A binder to this fragment of RecO, a bacterial DNA repair protein from Actinomycetes, covers a largely helical surface where leucines are interspersed with polar side chains, together with the target's C-terminal tail. The binder is a 64-residue miniprotein with three helices. All structures and effects described here are computed predictions that no experiment has verified.

Target: MLDAFLLRSLAVNGYAPSFSNCAKCGMPGPNRFFSVAAGGSVCVDCRVPGSVVPSAQALVLLGALLTGDWETADACEPRYVREGSGLVSAYLHWHLERGLRSLRYVEK

Starting binder: PSRRDRRRALRILRKEYRKARRASPNPELHRRLRRLIDRVINDPNASLGEVFTEFLRVLKEFAQ

Backbone model:
Amino acid sequence: MLDAFLLRSLAVNGYAPSFSNCAKCGMPGPNRFFSVAAGGSVCVDCRVPGSVVPSAQALVLLGALLTGDWETADACEPRYVREGSGLVSAYLHWHLERGLRSLRYVEK
Amino acid sequence: PSRRDRRRALRILRKEYRKARRASPNPELHRRLRRLIDRVINDPNASLGEVFTEFLRVLKEFAQ
Repeated sequence: MLDAFLLRSLAVNGYAPSFSNCAKCGMPGPNRFFSVAAGGSVCVDCRVPGSVVPSAQALVLLGALLTGDWETADACEPRYVREGSGLVSAYLHWHLERGLRSLRYVEK
Repeated sequence: PSRRDRRRALRILRKEYRKARRASPNPELHRRLRRLIDRVINDPNASLGEVFTEFLRVLKEFAQ
């Protein structure tokens, strides 16, 4: 599954999203909000503008893909796989866009 | 990698490549990113994980 490769590529580059703990304060999961800017799942107290509320099943899937829990990942229903793929894509694009804005020769 | 995975990977890489071209005029950056896209197009056995890892690394390098 491509999403597992994307999550691993993000992790290797130092952008591993947090799913087991709140990305801002460390509150142990499950955390119901997801923020690309904060670095993964966040608790209600750490949510920011732009946070979304994905299904619990999509968040479980992404955590499983990142940790290599293929049994959990393979059991996930296609609708939550599609939702999870959207979250991975959004997270990847946010980090890529932020890096692009830091390029020396671009005024944006 | 499956044909579905390759298609989705190319969709993402092409979208990000277009963003990179809008964000930077640097031709070496463009060349490096295009080479990775071409690797996926031309080699059905290309490791998608290695491609995305290097794509992200190139963007970080040029963002310095």

Every substitution is made in the binder. Each mutant is built from, and compared with, the best design so far, called the working design.

## Mutant 1: P25R

Pro25, in the loop after the binder's first helix, makes no steady target contact. The predicted consequence of P25R is strengthened binding, and this mutant becomes the working design. The backbone of Arg25 hydrogen-bonds to the target's Glu107. Proline has no amide hydrogen to donate, so its removal may matter more than the new charge.

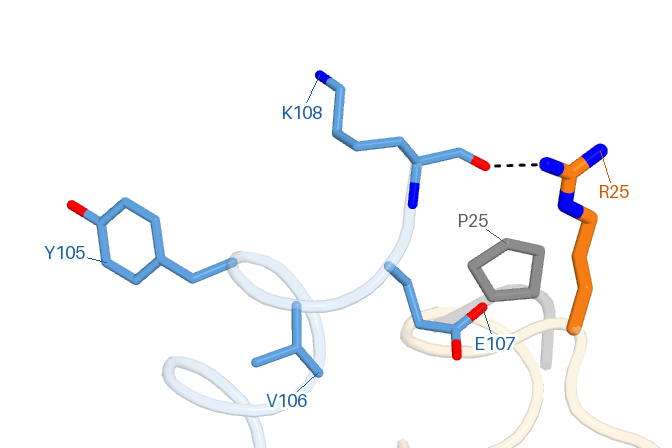
P25R near target residues Tyr105 to Lys108, with the old side chain gray, the new one orange and the target's residues blue. Dashes in these pictures mark polar contacts in a single prediction; the description keeps to bonds found in a majority of the models.

## Mutant 2: K19V

Lys19, in helix 1, forms a salt bridge with the target's Glu97 and rests against its Leu100. With K19V, the binder is expected to bind more weakly. Valine still reaches Leu100 but cannot pair with a carboxylate, which probably explains the loss.

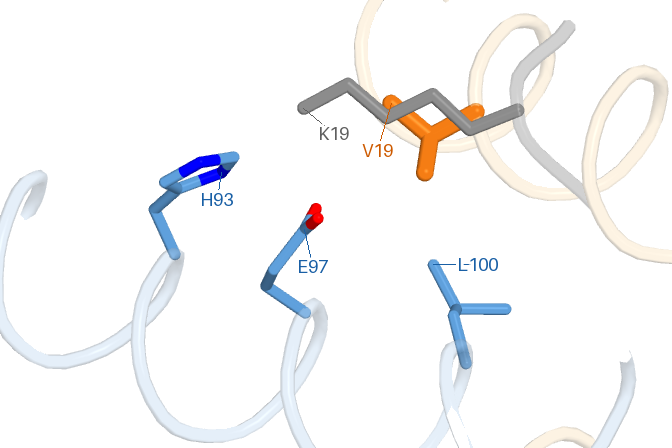
K19V beside the target's His93, Glu97 and Leu100.

## Mutant 3: R8Y+L48V+K60Y

Arg8 in helix 1 pairs with the target's Asp3, hydrogen-bonds to its Ser89 and, like Leu48 in helix 3, touches its Leu2. Lys60 lies against the target's Asn13 and Tyr15, bonding to the Asn13 backbone. The modelled result is much poorer binding. Tyr8 and Val48 keep only the Leu2 contact, while Tyr60 trades Asn13 for the target's His95, Arg98 and Gly99. The lost polar pairings are plausible causes, though their effects cannot be separated.

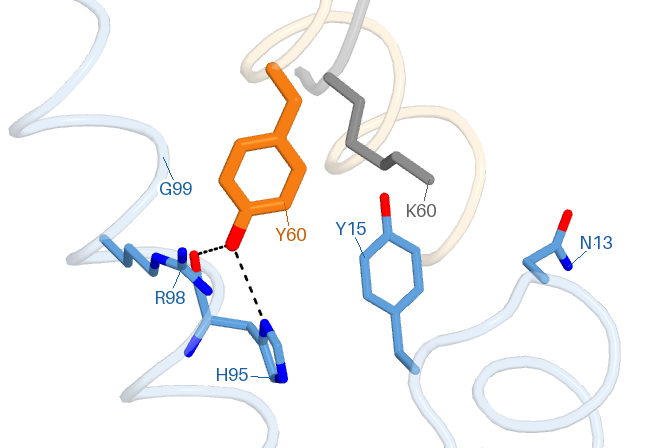
K60Y among the target's Asn13, Tyr15, His95, Arg98 and Gly99.

## Mutant 4: N26D

The binder's loop residue Asn26 only grazes the target's Glu107. After N26D, the modelled interface is plausibly less stable. Asp26 has no steady partner, and nearby Ser24 stops packing against that glutamate. Charge repulsion may disturb the loop in this setting, but the evidence is thin.

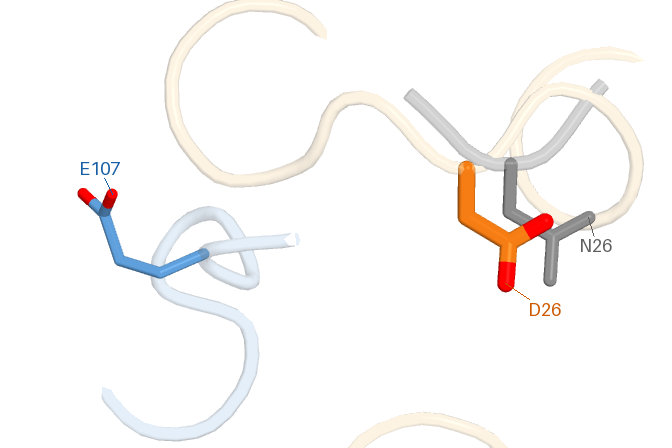
N26D near the target's Glu107.

## Mutant 5: K19R+F62L+A63G

Lys19 again contacts the target's Glu97 and Leu100. Near the binder's C-terminus, Phe62 brushes the target's Leu103 and Val106, and Ala63 sits against its Ser102. Predicted binding is sharply down. Arg19 keeps both partners, Leu62 still brushes Leu103, and Gly63 forms a backbone hydrogen bond with it, though the binder's Leu29 loses its packing there. A loosened C-terminal end is one possible explanation.

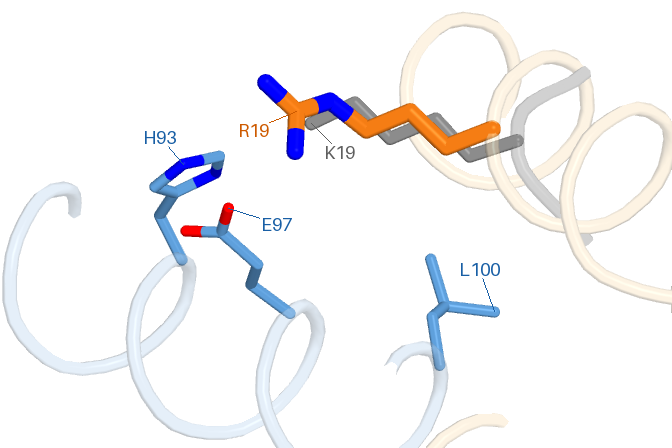
K19R beside the target's His93, Glu97 and Leu100.

## Mutant 6: D5E

Asp5, early in helix 1, lies against the target's Leu2. D5E seems to diminish predicted affinity greatly. The longer glutamate shifts its packing to the target's Met1 and hydrogen-bonds to the backbone of Met1 and Leu2. Giving up the leucine packing may hurt, but the contacts hardly account for so large an effect.

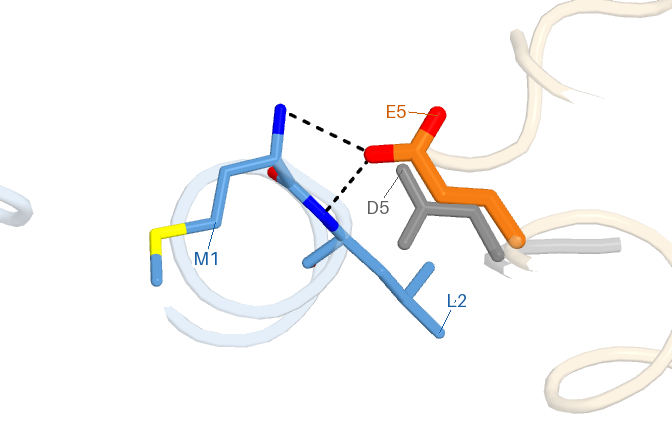
D5E at the target's Met1 and Leu2.

## Mutant 7: A20I+N26A+L56A

Ala20 and Asn26 lightly touch the target's Leu100 and Glu107, respectively. Leu56, in helix 3, nestles among the target's Ser9, Leu10, Asn13, Leu92 and Leu96. The predicted consequence is severely weakened binding, with no reliable bound arrangement. Alanine at 56 would leave a cavity in the middle of the interface, making it the leading suspect, although it is not tested alone.

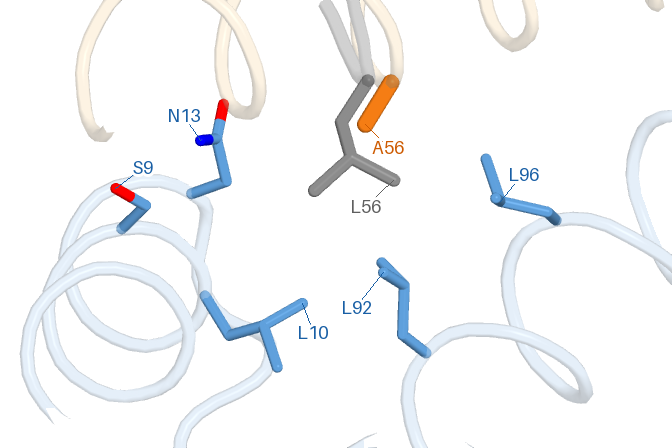
L56A among the target's Ser9, Leu10, Asn13, Leu92 and Leu96.

## Mutant 8: A63P

Ala63, just past helix 3, rests on the target's Ser102. With A63P, the binder is expected to bind far more weakly. Proline merely skims the target's Ser102, Leu103 and Val106. Its ring restricts the backbone and removes an amide hydrogen, which may distort the end of the helix.

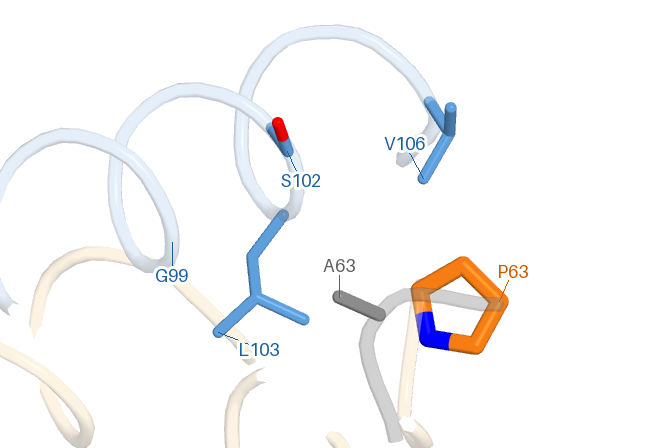
A63P near the target's Gly99, Ser102, Leu103 and Val106.

## Mutant 9: S24R+N26H+F62E

Ser24 hydrogen-bonds to the target's Glu107, which Asn26 grazes, and Phe62 brushes the target's Leu103 and Val106. The prediction is much poorer binding. Arg24 lies on Leu103 instead, His26 finds no steady partner, and Glu62 stays marginally in touch with Leu103. The lost hydrogen bond and a charge placed beside a leucine could both contribute.

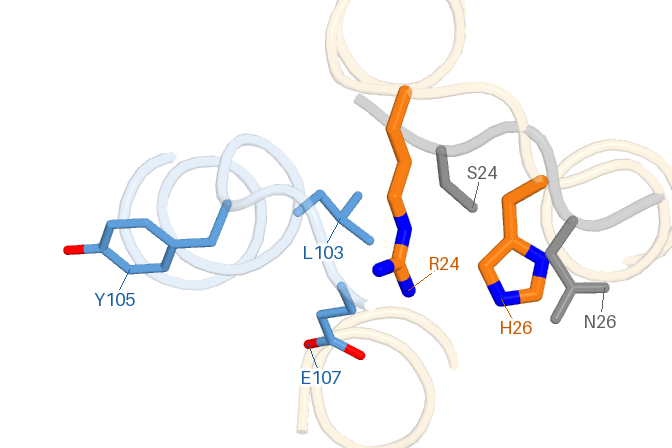
S24R and N26H near the target's Leu103, Tyr105 and Glu107.

## Mutant 10: I12G

Ile12, in helix 1, packs against the target's Leu92. After I12G, the modelled interface is plausibly far less stable. Glycine makes no steady contact, and the binder's Asp5 and Arg8 lose their packing on the target's Leu2, along with the Arg8 salt bridge. Glycine both removes nonpolar surface and favors helix fraying, so the damage probably spreads along helix 1.

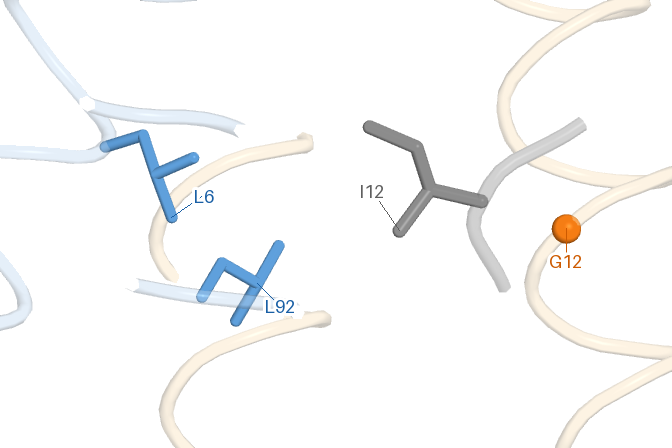
I12G beside the target's Leu6 and Leu92.

## Mutant 11: E16Q+R25S+L29I

Glu16, in helix 1, touches the target's Leu96 and sits close to the like-charged Glu97. The Arg25 backbone bonds to the target's Glu107, and Leu29 in helix 2 contacts its Leu103. Predicted binding is essentially flat, so the working design stays. Gln16, Ser25 and Ile29 preserve the packing and the hydrogen bond, supporting a backbone role at position 25. Removing the charge clash brings no net gain in this combination.

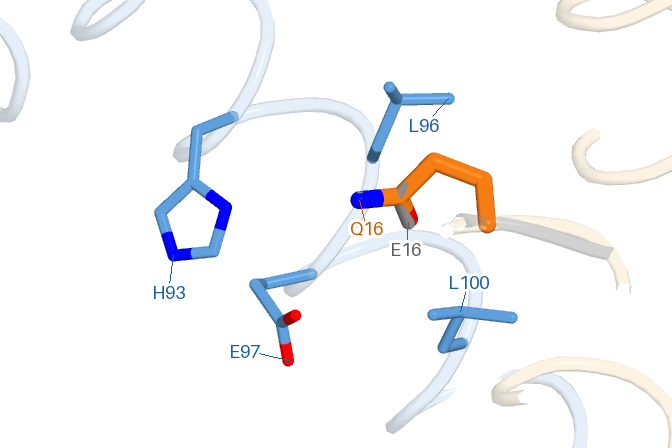
E16Q beside the target's His93, Leu96, Glu97 and Leu100.

## Mutant 12: L29N

Leu29 provides a nonpolar partner for the target's Leu103. L29N seems to diminish predicted affinity. Asparagine makes no steady contact, whereas isoleucine in the previous mutant did, suggesting that this position needs a hydrophobic side chain.

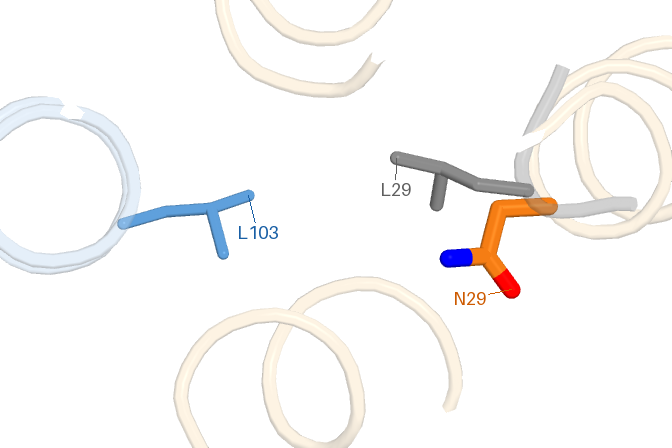
L29N near the target's Leu103.

## Mutant 13: D5S+A20F+F52Y

Asp5 contacts the target's Leu2, Ala20 is just within reach of its Leu100, and Phe52 in helix 3 lies on its Leu6. The predicted consequence is greatly weakened binding, and no dependable complex emerges. A tyrosine hydroxyl may be unwelcome among leucines, or phenylalanine may crowd position 20, but neither idea is tested separately.

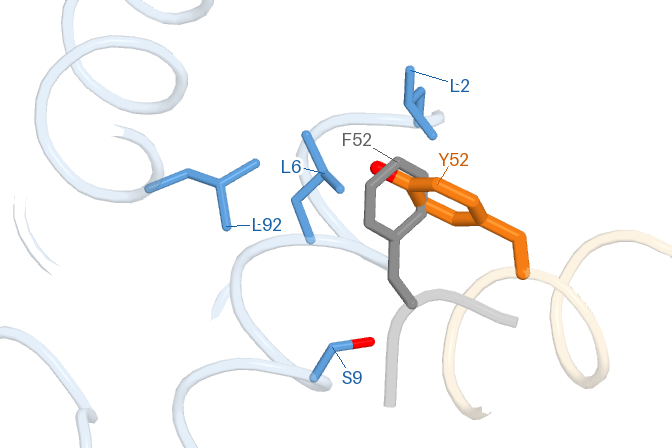
F52Y laid onto the earlier design's pose, near the target's Leu2, Leu6, Ser9 and Leu92.

## Mutant 14: R14E+E16Y+N26D

Arg14, in helix 1, has no steady target contact. Glu16 lies on the target's Leu96 near its Glu97, and Asn26 grazes its Glu107. This binder is expected to bind far more strongly and becomes the working design, carrying all three substitutions forward.

Tyr16 hydrogen-bonds to the target's His93 and Glu97 and packs against both, as well as Leu96 and Leu100. A neutral ring with a hydroxyl suits such a mixed surface and ends the charge clash. Glu14 and Asp26 make no steady contact, and N26D alone was unfavorable, so Tyr16 is the likeliest source of the gain, although no mutant isolates it.

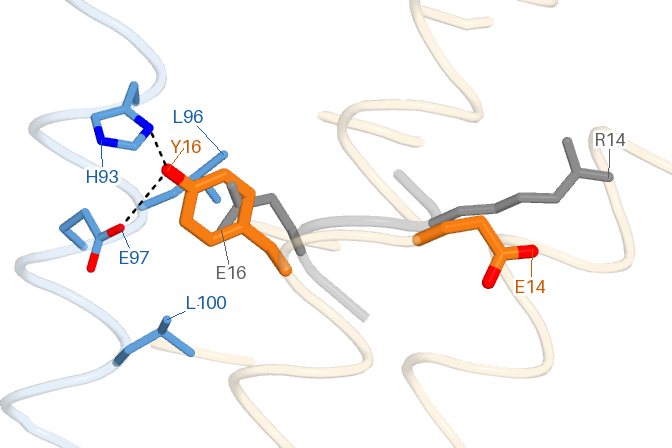
E16Y and R14E, with the target's His93, Leu96, Glu97 and Leu100.

## Mutant 15: S24L+F62Q+A63V

In the new working design, Ser24 and Phe62 lightly touch the target's tail around Leu103 and Arg104, and Ala63 rests on its Ser102. The modelled result is much poorer binding. Leu24 packs on the target's Leu103 and Lys108, Gln62 on Leu103, and Val63 on Ser102, while the binder's Phe52 loses the target's Leu92. These contacts do not readily explain the size of the drop.

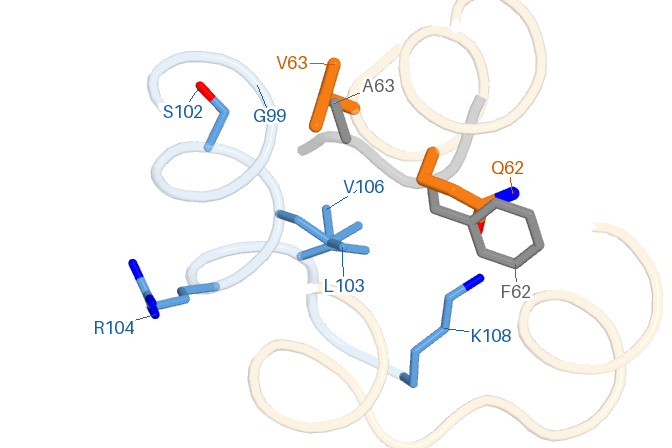
A63V and F62Q along the target's Ser102, Leu103, Arg104 and Val106.

## Mutant 16: F52Q+L56F+L59E

Along helix 3, Phe52 covers the target's Leu6 and Leu92, Leu56 meets its Ser9, Leu10, Asn13 and Leu96, and Leu59 lies on its Gly99. The modelled interface is plausibly far less stable, and the binder cannot be placed with confidence. Polar groups at 52 and 59 would be costly to bury, and a ring at 56 may not fit.

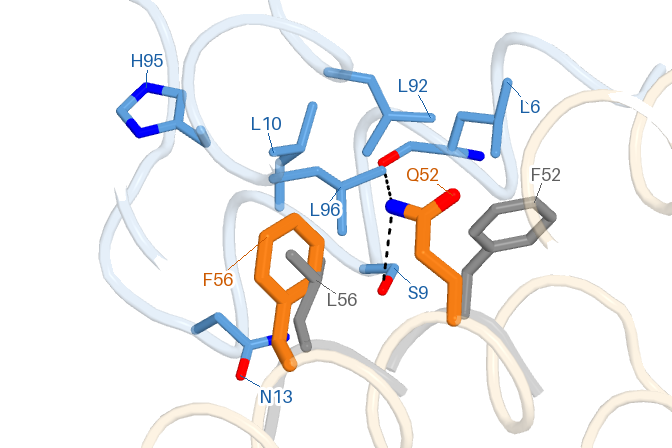
L56F and F52Q among the target's Leu6, Ser9, Leu10, Asn13, Leu92 and Leu96.

## Mutant 17: A20D+L29I+T53S

Ala20 skims the target's Leu100 and Leu103, and Leu29 packs on the latter. Thr53, in helix 3, hydrogen-bonds to the target's Ser9 and Asn13 and touches its Val12. Predicted binding is steeply down, with no trustworthy pose. Since Ile29 was tolerated earlier, suspicion falls on the charge introduced beside leucines at 20 or the methyl group lost at 53.

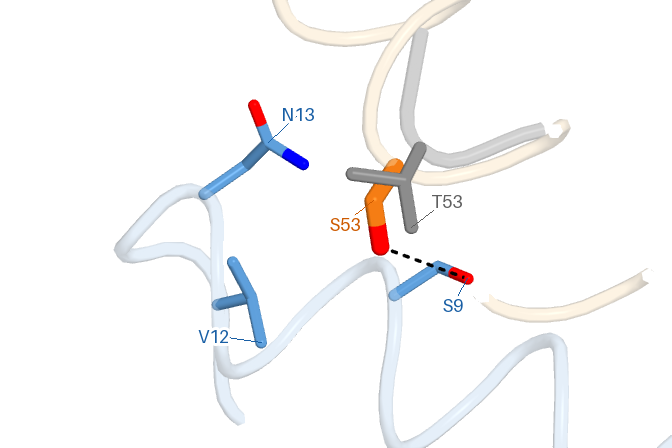
T53S beside the target's Ser9, Val12 and Asn13.

## What the target wants

The best design overall is mutant 14, which differs from the start by R14E+E16Y+P25R+N26D. It is predicted to bind far better than the starting binder, through a confidently modelled interface.

Final binder: PSRRDRRRALRILEKYYRKARRASRDPELHRRLRRLIDRVINDPNASLGEVFTEFLRVLKEFAQ

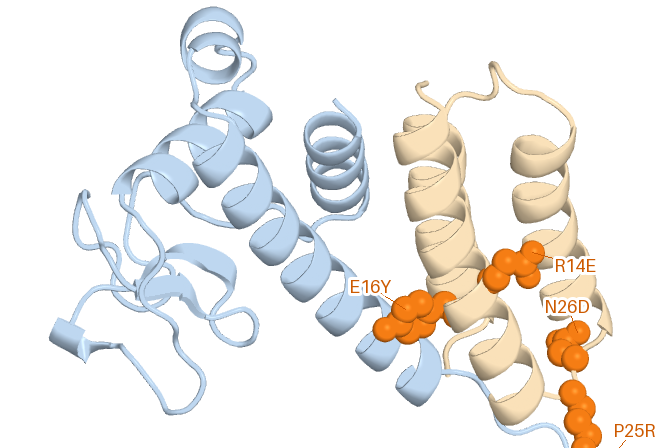
The final complex, with the target pale blue, the binder pale orange and the side chains that differ from the start as orange spheres.

The predictions favor a hydrophobic center, with the binder's Ile12, Phe52, Phe55 and Leu56 covering the target's Leu6, Leu10, Leu92 and Leu96, and Leu29 or a similar residue meeting its Leu103. Of these, only positions 12 and 29 are tested singly.

Around that center, they favor matched polar groups: Arg8 for the target's Asp3, a positive residue at 19 for its Glu97, and Thr53 and Lys60 along its Ser9 and Asn13. Tyrosine appears well suited to position 16, where it offers both packing and hydrogen bonds. At the edges, the preferred choices are aspartate at 5, a residue with a free backbone amide at 25, and alanine at 20 and 63.

The predictions argue against glycine at 12, proline at 63, loss of the salt bridges, and polar or resized side chains in the hydrophobic center. Added contacts alone are a poor guide, since several mutants gain them and still lose predicted affinity.